Designing an antibody against a bacterial thioesterase domain protein

The target is a thioesterase domain-containing protein from bacteria. Its sequence is: MMSLEDIIAEYLKHPMHHNLNMNVELGKNSATITMTIHDSVINLVGILHGAIYFKLIDDACFFAALSARESSFVATSNMTIHYLKPASKGVLIAHAKMITKQGRKYLCECEIKDEEGTIYTYGSGSFIEPKKSYDYQARFKQEPI

The binder is an antibody Fv, the paired variable domains of a heavy and a light chain. It starts as: VH: QVQLQQSGAELVRPGTSVKISCKASGYNITFHFMGWVKQRPGHGLEWIGDIFPGSGKTNYNEKFKGKATLTADTSSSTAYMQLSSLTSEDSAVYFCATQTILYSYWGQGTTLTVSS VL: DIQMTQSSSSFSVSLGDRTTITCKASEDVLIFLAWFQQKPGNAPRLLISGASTLQTGVPSRFSGSGSGKDYTLSITSLQTEDVATYYCQQTYGKIKTFGGGTKLEIK

Co-folded model of the target and the binder:
Amino acid sequence: MMSLEDIIAEYLKHPMHHNLNMNVELGKNSATITMTIHDSVINLVGILHGAIYFKLIDDACFFAALSARESSFVATSNMTIHYLKPASKGVLIAHAKMITKQGRKYLCECEIKDEEGTIYTYGSGSFIEPKKSYDYQARFKQEPI
Amino acid sequence: QVQLQQSGAELVRPGTSVKISCKASGYNITFHFMGWVKQRPGHGLEWIGDIFPGSGKTNYNEKFKGKATLTADTSSSTAYMQLSSLTSEDSAVYFCATQTILYSYWGQGTTLTVSS
Amino acid sequence: DIQMTQSSSSFSVSLGDRTTITCKASEDVLIFLAWFQQKPGNAPRLLISGASTLQTGVPSRFSGSGSGKDYTLSITSLQTEDVATYYCQQTYGKIKTFGGGTKLEIK
């Protein structure tokens, strides 16, 4: 079974992520994702694409739930996000916390700040652990050509 | 476990300076603001300021500019608050608190008594 | 700086009753509002973040609501362990500020 550190390494290598200049750090029931804003994630008006705020919050909450060491995989059930301010440059820091677990349900919250303390986004939501476990190793043995 | 351990109580004379420490364990302080809060006996909570340890950037409540100086040392996982030109108005309990999301984890408090 | 006002500094409530504690911001804080409980001799305890998100280990009789400038903390079916001082804090600005606190007592 892959360690959480190994899962993060594969996450960062994934084609969707490897060009996003991301870093992931786990704590107990928590995760921190940092991302430097790159032109590839800027929308038509020159600010961070709204979907990238969601991605950061959703991924950070996912890792926060995994860091509780009670699940190998969780799926987003719902997420409420408040978009406060546009961002166009610099480093964004997504801090996520798994608040509680009830059976297979994980409640998480996350906020995105910069190094100045400006808050860009807050989100909260729930994640569900499926009844059947996911095998990361079977997936990752399909190495690219 | 996340834990914030503050330095012990201080008894000091007016006009001196004091440096209170807050040692973090159970997480990497680099990307988490550390806040500082003052509470005098019978008074509410006053936010002093915070620091982002990875960059050393600080935000201060205007009331505490010139009074408080916040620093952090990521290699020792410790944040510091120096209070200068102490008067009896500075006698209080001082807390550190991490901003993992909000102030989820607090130090135990450091009692400062400024007495002639 | 954003000023936070808790209109009542203290009040008494009967066991089992519902009570509310109010907090008003001098400007819109867009749900970036936290509630803390503090008992004598202890550090504050975070109860609610994001105006309404209940924290780990906080009983379901606590709830938060509000938006804009006006926020409330509600406690239903009051228990003896709920005797404490309650603070709101806005976290919207770079400069955080606390309300003055509301001390809750049992009749």
């Amino acid at each position: 079974m892959m360690s959480l550190e190994d899962i993060i390494a594969e996450y960062l290598k994934h084609p969707m992520h490897h060009n996003l200049n991301m870093n992931v750090e786990l704590g107990k029931n928590s995760a921190t994702i940092t991302m430097t804003i790159h032109d590839s994630v800027i929308n038509l008006v020159g600010i961070l694409h709204g979907a990238i705020y969601f991605k950061l919050i959703d991924d950070a909450c996912f890792f926060a739930a995994l860091s509780a060491r009670e699940s190998s995989f969780v799926a987003t059930s719902n997420m409420t996000i408040h978009y406060l301010k546009p961002a166009s440059k610099g480093v964004l820091i997504a801090h996520a916390k798994m608040i509680t677990k009830q059976g297979r349900k994980y409640l998480c919250e996350c906020e995105i700040k910069d190094e100045e303390g400006t808050i860009y986004t807050y989100g909260s939501g729930s994640f569900i652990e499926p009844k059947k476990s996911y095998d990361y190793q079977a997936r990752f043995k399909q190495e690219p050509i | 476990q996340v834990q914030l351990q503050q330095s012990g109580a201080e008894l000091v004379r007016p006009g001196t300076s004091v440096k209170i420490s807050c040692k973090a364990s159970g997480y990497n302080i680099t990307f988490h603001f550390m806040g500082w809060v003052k509470q005098r006996p019978g008074h509410g909570l006053e936010w002093i300021g915070d620091i982002f340890p990875g960059s050393g950037k600080t935000n201060y409540n205007e009331k505490f500019k010139g009074k408080a100086t916040l620093t952090a040392d990521t290699s020792s996982s410790t944040a510091y608050m120096q209070l200068s030109s102490l008067t009896s108005e500075d006698s209080a309990v001082y807390f550190c608190a991490t901003q993992t999301i909000l102030y989820s984890y607090w130090g135990q408090g450091t009692t400062l008594t400024v007495s002639s | 700086d954003i000023q936070m006002t808790q209109s009542s500094s203290s009040f008494s409530v009967s066991l089992g009753d519902r009570t509310t504690i109010t907090c008003k911001a001098s400007e819109d804080v867009l749900i970036f509002l936290a509630w803390f409980q503090q008992k004598p001799g202890n550090a504050p305890r975070l109860l609610i973040s994001g105006a309404s998100t209940l924290q780990t280990g906080v009983p379901s009789r606590f709830s938060g609501s509000g938006s804009g400038k006006d926020y409330t903390l509600s406690i239903t079916s009051l228990q003896t362990e709920d005797v404490a001082t309650y603070y709101c804090q806005q976290t919207y600005g770079k400069i955080k500020t606390f309300g003055g606190g509301t001390k809750l007592e049992i009749k």

The site on the target is a face of beta strands and their adjoining loops. The strands carry charged residues (Glu25, Lys97, Glu109, Glu111) among Ile93, His95, Ile99 and Tyr122, while the loops contribute Leu84, Ile119 and the acidic pair Glu115 and Glu116. Numbering runs sequentially along each chain and follows no antibody scheme. Nobody has measured binding here; every structure and outcome is a computed prediction.

1. Does changing heavy-chain Asn28 to Ser, Phe52 to Ser and Ser104 to Lys hurt the starting design's binding? Result: Yes, it is predicted to hurt badly. Originally these residues hydrogen-bond to target Glu25, rest on target Ile93 and Glu115, and hydrogen-bond to target Lys97, respectively. The mutant cannot be placed reliably on the target. Losing the ring and setting lysine beside lysine are both plausible costs. The starting design remains the running best.

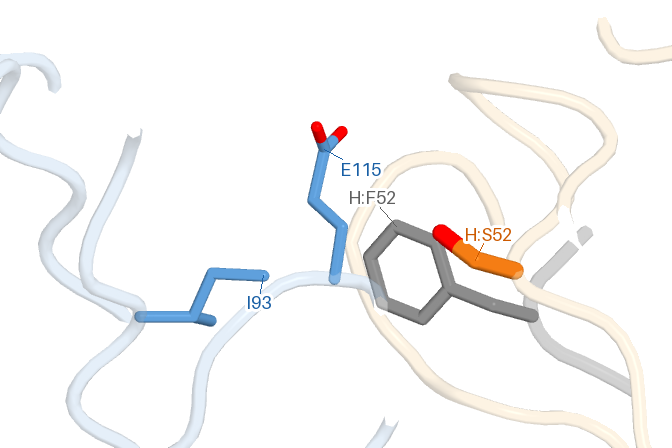
Heavy-chain Phe52 to Ser beside target Ile93 and Glu115, with the old side chain gray, the new one orange and target residues blue. These views use one predicted model apiece and draw its polar contacts as dashes; the discussion ignores those that don't recur across predictions.

2. After heavy-chain Phe52 to Tyr and Leu102 to Gly, how well does the antibody bind? Result: Better than before, by prediction. Heavy-chain Tyr52 keeps the ring against target Ile93 and Glu115, adding a hydroxyl that may suit this partly polar spot. Heavy-chain Leu102 only grazes target Glu111, and glycine has no lasting contact, while heavy-chain Phe33 gains packing against target Lys113. Either mutation could be responsible, and both enter the running best.

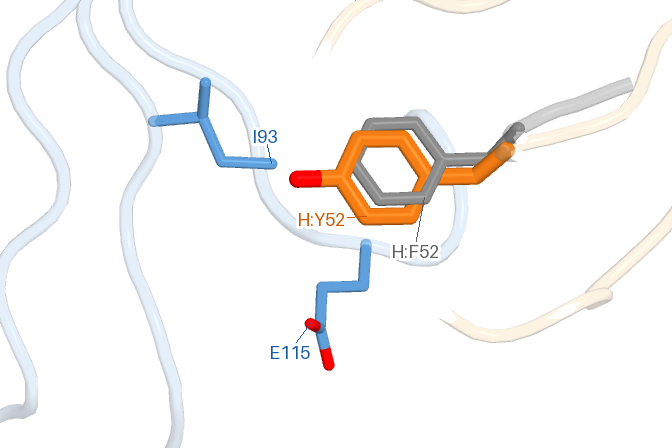
Heavy-chain Phe52 to Tyr beside target Ile93 and Glu115.

3. Does the mutant with heavy-chain Tyr52 to Gln and Ser55 to Gly still hold the target as well? Result: No, its modelled hold is far weaker. Glutamine removes the flat ring lying against target Ile93 and Glu115, and glycine replaces a serine that brushes the same glutamate. No dependable bound structure emerges, so lost packing and a looser CDR-H2 loop remain inferences.

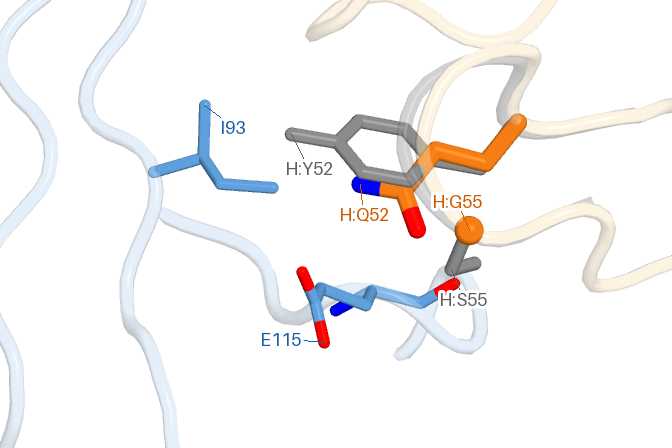
Heavy-chain Tyr52 to Gln and Ser55 to Gly, overlaid on the earlier pose beside target Ile93 and Glu115.

4. If heavy-chain Tyr52 to Lys and Lys57 to Arg were adopted with light-chain Thr53 to Phe, would they be worth keeping? Result: No, predicted binding declines steeply. In the running best, heavy-chain Tyr52 covers target Ile93, heavy-chain Lys57 forms a salt bridge with target Glu116, and light-chain Thr53 hydrogen-bonds to target Tyr122. The mutant's placement is too uncertain to read. Although lysine complements the acidic loop, it may be a poor substitute for a ring.

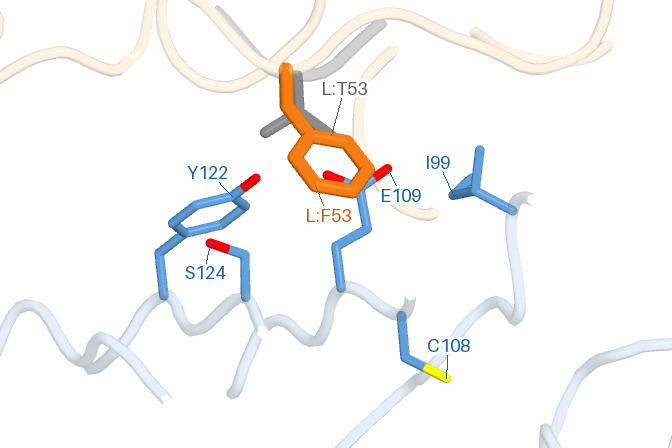
Light-chain Thr53 to Phe near target Ile99, Glu109 and Tyr122.

5. Would heavy-chain Lys57 to Tyr and light-chain Ile31 to Trp hurt how the antibody sticks? Result: Yes, they are predicted to hurt greatly. Tyrosine cannot reproduce the lysine's salt bridge with target Glu116, and tryptophan may be too bulky where isoleucine meets target His82. Neither explanation can be checked, because the mutant finds no convincing position on the target.

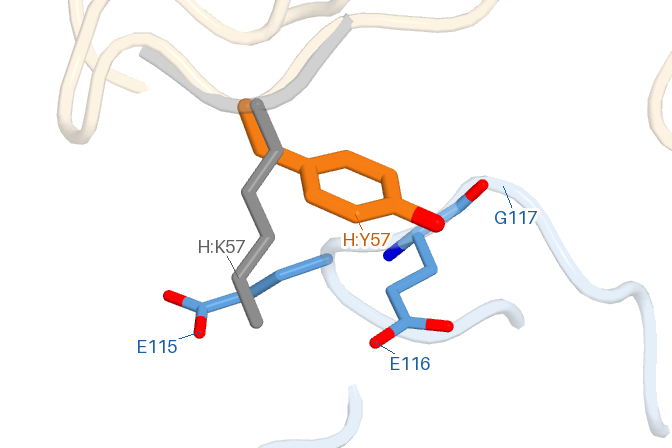
Heavy-chain Lys57 to Tyr, overlaid on the earlier pose beside target Glu115, Glu116 and Gly117.

6. Do heavy-chain Tyr52 to Glu and light-chain Ser49 to Asp hurt binding? Result: Yes, the computed loss is large. The tyrosine lies against target Glu115, and the serine, a framework residue, hydrogen-bonds to target Glu109. Each mutation thus brings an acid toward another acid. Repulsion and the missing ring are reasonable suspects, though the new contacts cannot be determined.

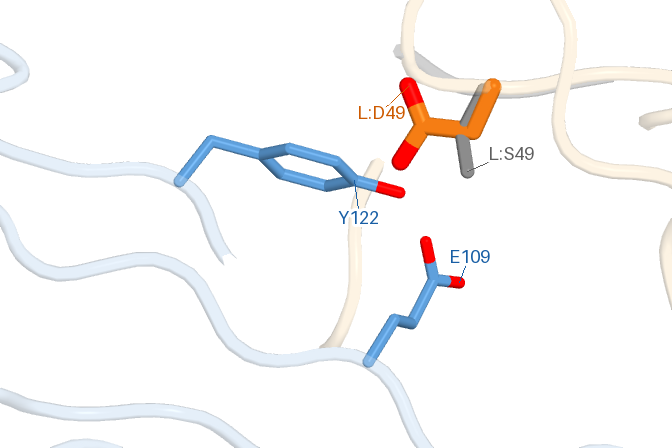
Light-chain Ser49 to Asp, overlaid on the earlier pose beside target Glu109 and Tyr122.

7. After heavy-chain Phe31 to Met and Thr100 to Ser, how well does the antibody bind? Result: It is expected to bind better. Heavy-chain Phe31, in CDR-H1, touches target Glu25 and Thr34 and makes a backbone hydrogen bond to target His95. Methionine gives up that bond but extends the packing to target Asn23, Val24 and Thr32, perhaps because a flexible chain follows the strands more closely. Heavy-chain Ser100 settles against target His95, which threonine only skims. Heavy-chain His32 and light-chain Thr53 also gain hydrogen bonds to target Glu25 and Glu109, respectively. Both mutations join the running best.

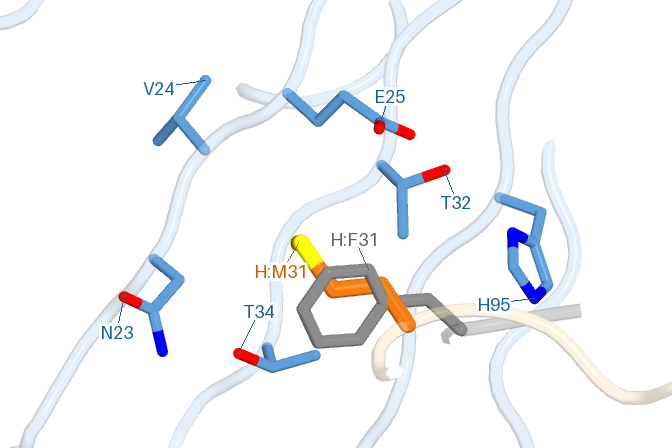
Heavy-chain Phe31 to Met among target Asn23, Val24, Glu25, Thr32, Thr34 and His95.

8. With heavy-chain Met31 to Asn and Ser100 to Arg, plus light-chain Ser49 to Ala, does the antibody hold on as well? Result: No, it is predicted to hold far less well. The short, polar asparagine trades methionine's broad packing for a backbone hydrogen bond to target His95, and alanine loses the hydrogen bond to target Glu109. Arginine reaches target Ser30 and new polar contacts appear elsewhere, but these apparently fail to compensate.

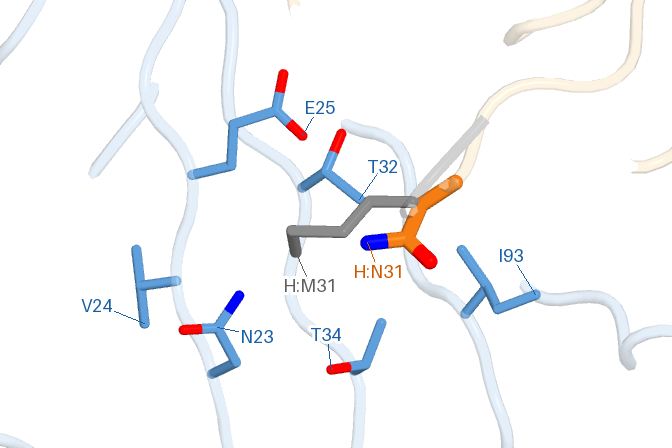
Heavy-chain Met31 to Asn near target Asn23, Val24, Glu25, Thr32 and Thr34.

9. Would light-chain Thr53 to Phe, Thr91 to Val and Tyr92 to Phe be worth keeping? Result: No, modelled binding declines. Light-chain Phe53 still leans on target Ile99 and Glu109 but lacks threonine's hydrogen bond to the glutamate. The other mutated positions, in CDR-L3, hardly reach the target before or after. The lost hydrogen bond may matter, although its effect is not isolated.

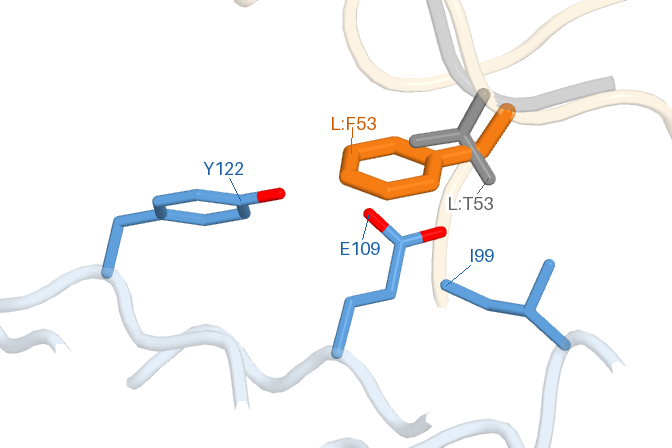
Light-chain Thr53 to Phe beside target Ile99, Glu109 and Tyr122.

10. Would heavy-chain His32 to Gln and Lys57 to Asn hurt how the antibody sticks? Result: Yes, a severe loss is predicted. Glutamine stays against target His95 but drops histidine's hydrogen bond to target Glu25. Asparagine exchanges the salt bridge with target Glu116 for a hydrogen bond to the backbone of target Glu115. The grip on both acidic spots probably suffers, despite new bonds to target Lys97.

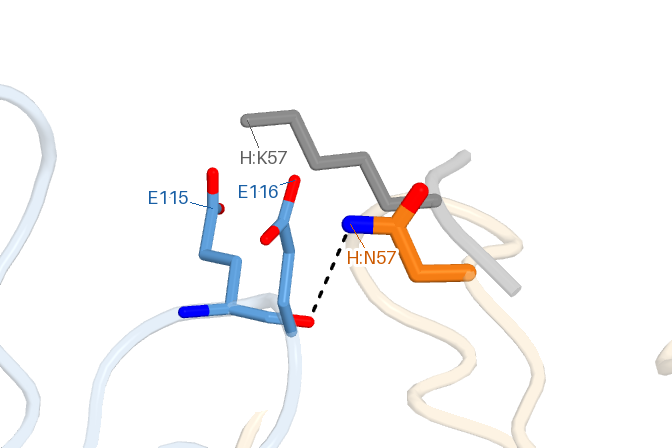
Heavy-chain Lys57 to Asn beside target Glu115 and Glu116.

11. Do heavy-chain Met31 to Ile and Lys57 to Arg hurt binding? Result: Yes, computed binding weakens. Arginine preserves the salt bridge with target Glu116. Isoleucine retains target Glu25 and Thr32 but loses Asn23, Val24 and Thr34, and heavy-chain His32 no longer bonds to target Glu25. This suggests that a branched hydrophobic side chain lacks the reach needed here, though arginine may share the blame.

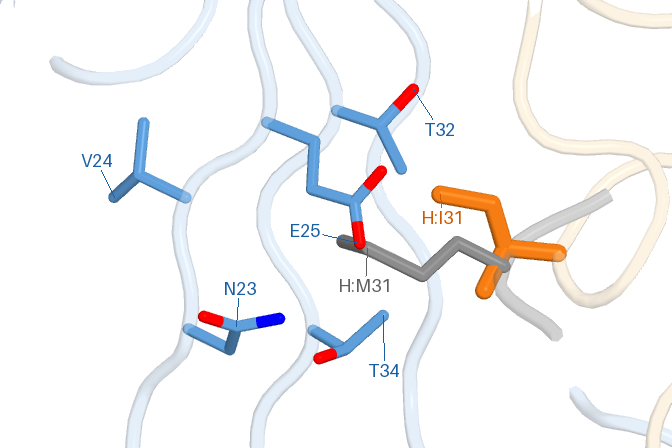
Heavy-chain Met31 to Ile near target Asn23, Val24, Glu25, Thr32 and Thr34.

12. After heavy-chain Ser100 to Thr and light-chain Tyr92 to Phe, how well does the antibody bind? Result: About as well as before, by prediction. Threonine now meets target His95 as serine does, and either light-chain ring only brushes target Ile119. That threonine can return so quietly hints that methionine supplies most of the gain in mutant 7. The running best is unchanged.

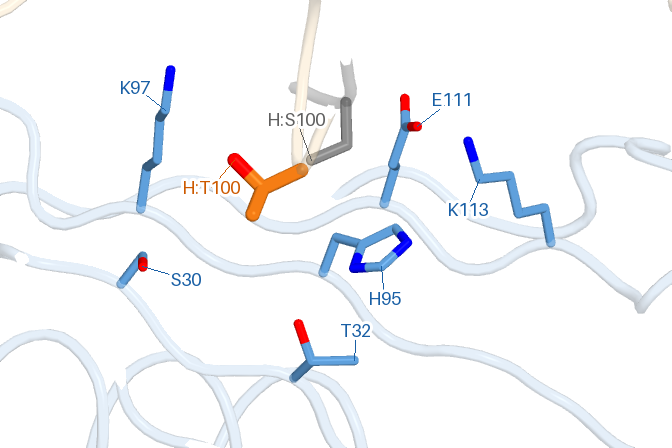
Heavy-chain Ser100 to Thr near target His95, Lys97, Glu111 and Lys113.

13. Does the mutant with heavy-chain Met31 to Thr and Gly102 to Gln still hold on as well? Result: No, its predicted hold is weaker. Threonine makes a backbone hydrogen bond to target His95 but none of methionine's packing. Glutamine finds no consistent partner where glycine lightly touches target Lys97. Once again, a shorter residue at heavy-chain position 31 seems to leave useful surface uncovered.

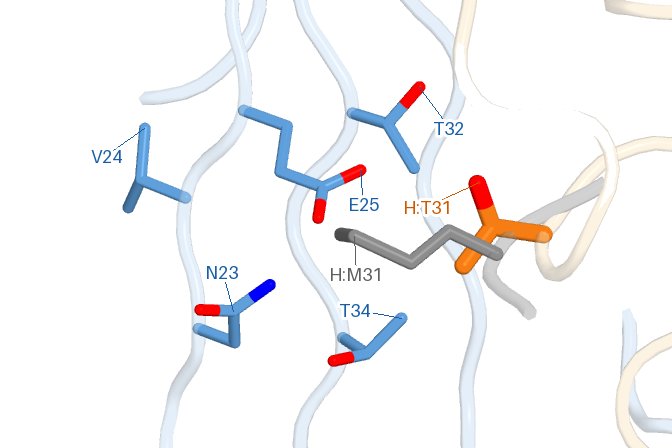
Heavy-chain Met31 to Thr near target Asn23, Val24, Glu25, Thr32 and Thr34.

14. If light-chain Leu30 to Ile and Thr91 to Val were adopted, would they be worth keeping? Result: No, binding is expected to decline. Isoleucine loses a faint contact with target Leu84, while valine, like threonine, just grazes target Ile119. Farther away, heavy-chain His32 loses its bond to target Glu25 as other contacts form. These shifts do not clearly explain the decline, although the same valine appears in mutant 9.

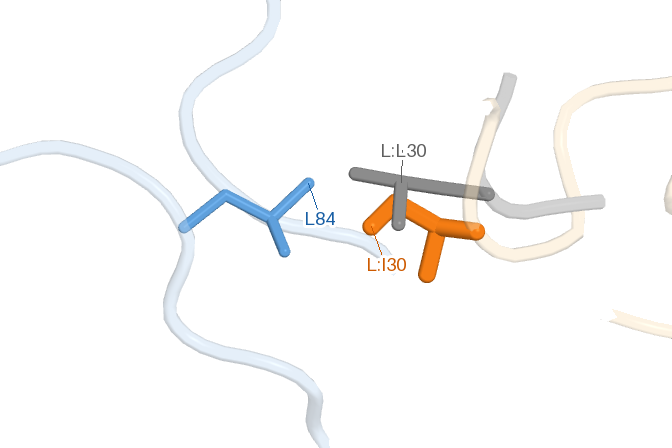
Light-chain Leu30 to Ile beside target Leu84.

15. Would heavy-chain Asn28 to Lys, with light-chain Ser49 to Phe and Leu54 to Ile, hurt how the antibody sticks? Result: No, the prediction is that they help. Lysine keeps the backbone hydrogen bond to target Glu25 and adds packing there, plausibly aided by opposite charge. Phenylalanine gives up serine's bond to target Glu109 to lie against hydrophobic target Ile99, which light-chain position 54 no longer brushes. Light-chain Leu30 also closes in on target Leu84. All three mutations enter the running best.

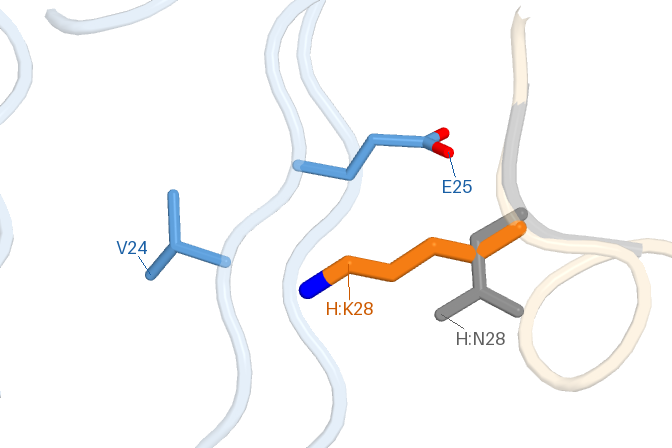
Heavy-chain Asn28 to Lys beside target Val24 and Glu25.

16. Does returning heavy-chain Lys28 to Asn and light-chain Phe49 to Ser hurt binding? Result: Yes, modelled binding falls sharply. Their packing against target Glu25 and Ile99 disappears, as does a backbone hydrogen bond from heavy-chain Gly102 to target Lys97, although serine regains target Glu109. Since light-chain Ile54 remains, the preceding gain appears to depend on the lysine, the phenylalanine or both.

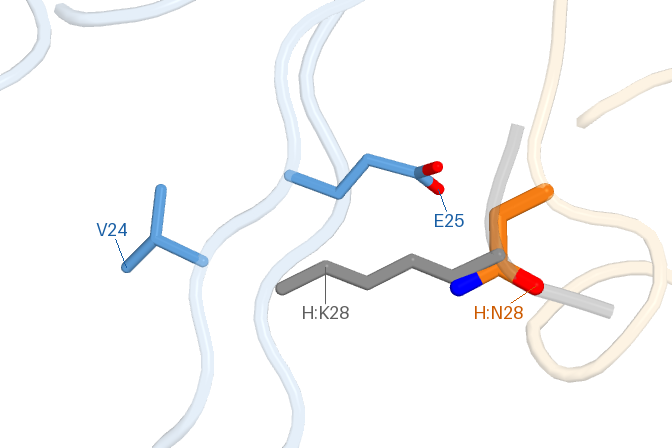
Heavy-chain Lys28 to Asn beside target Val24 and Glu25.

17. After heavy-chain Tyr27 to Gln, Tyr52 to Phe and Ile101 to Lys, how well does the antibody bind? Result: Far less well, according to the prediction. Heavy-chain position 27 still only skims target Glu25, and the ring at 52 keeps its partners. In CDR-H3, lysine gains a salt bridge with target Glu109 but loses isoleucine's packing against target His95 and its backbone hydrogen bond to target Glu111. A snug hydrophobic fit may count for more than charge pairing here, though the mutations are not tested separately.

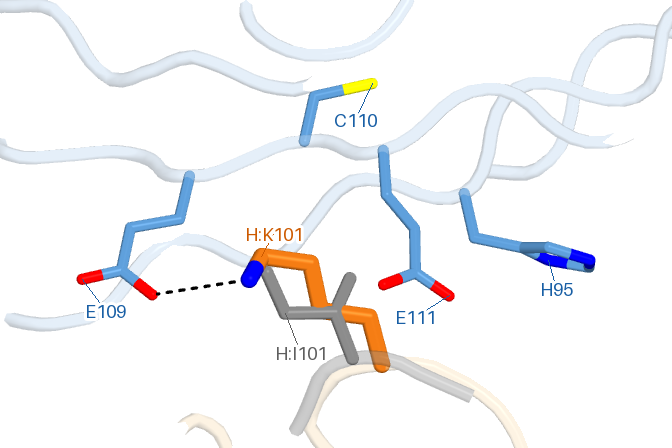
Heavy-chain Ile101 to Lys among target His95, Glu109, Cys110 and Glu111.

The overall best is mutant 15, which has a confidently modelled interface and is predicted to bind far better than the start. It carries heavy-chain Asn28 to Lys, Phe31 to Met, Phe52 to Tyr, Thr100 to Ser and Leu102 to Gly, with light-chain Ser49 to Phe and Leu54 to Ile. Its sequence is: VH: QVQLQQSGAELVRPGTSVKISCKASGYKITMHFMGWVKQRPGHGLEWIGDIYPGSGKTNYNEKFKGKATLTADTSSSTAYMQLSSLTSEDSAVYFCATQSIGYSYWGQGTTLTVSS VL: DIQMTQSSSSFSVSLGDRTTITCKASEDVLIFLAWFQQKPGNAPRLLIFGASTIQTGVPSRFSGSGSGKDYTLSITSLQTEDVATYYCQQTYGKIKTFGGGTKLEIK

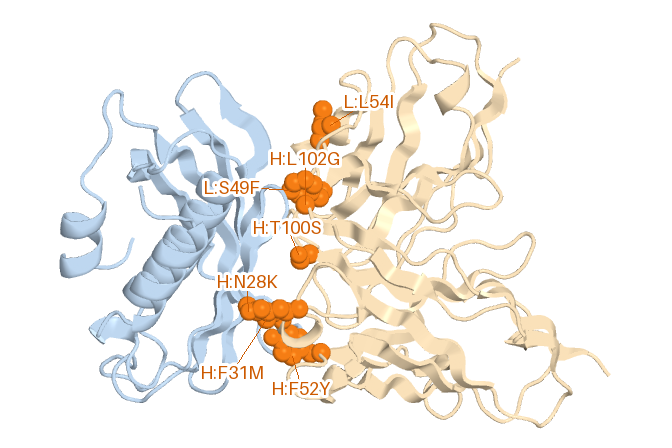
The final complex, with the target pale blue, the antibody pale orange and side chains that differ from the start as orange spheres.

What does this target want from a binder? In the heavy chain, the predictions favor a long, flexible methionine at 31 across the strands, an aromatic ring at 52 against target Ile93 and Glu115, and isoleucine at 101 beside target His95. Around these they favor heavy-chain Lys28 and His32 at target Glu25, and a positive residue at heavy-chain 57 facing the acidic loop. In the light chain, the favored design sets Phe49 against target Ile99, Thr53 in a hydrogen bond with target Glu109, and Phe32 on target Ile119 and Tyr122. Its salt bridge to target Glu116 comes from light-chain Lys94.

Because the mutations come in groups, each preference is an inference. With that caution, the predictions argue against short or branched residues at heavy-chain 31, removing the ring at heavy-chain 52, placing acids opposite the target's glutamates, and giving up close packing merely to add a hydrogen bond or salt bridge.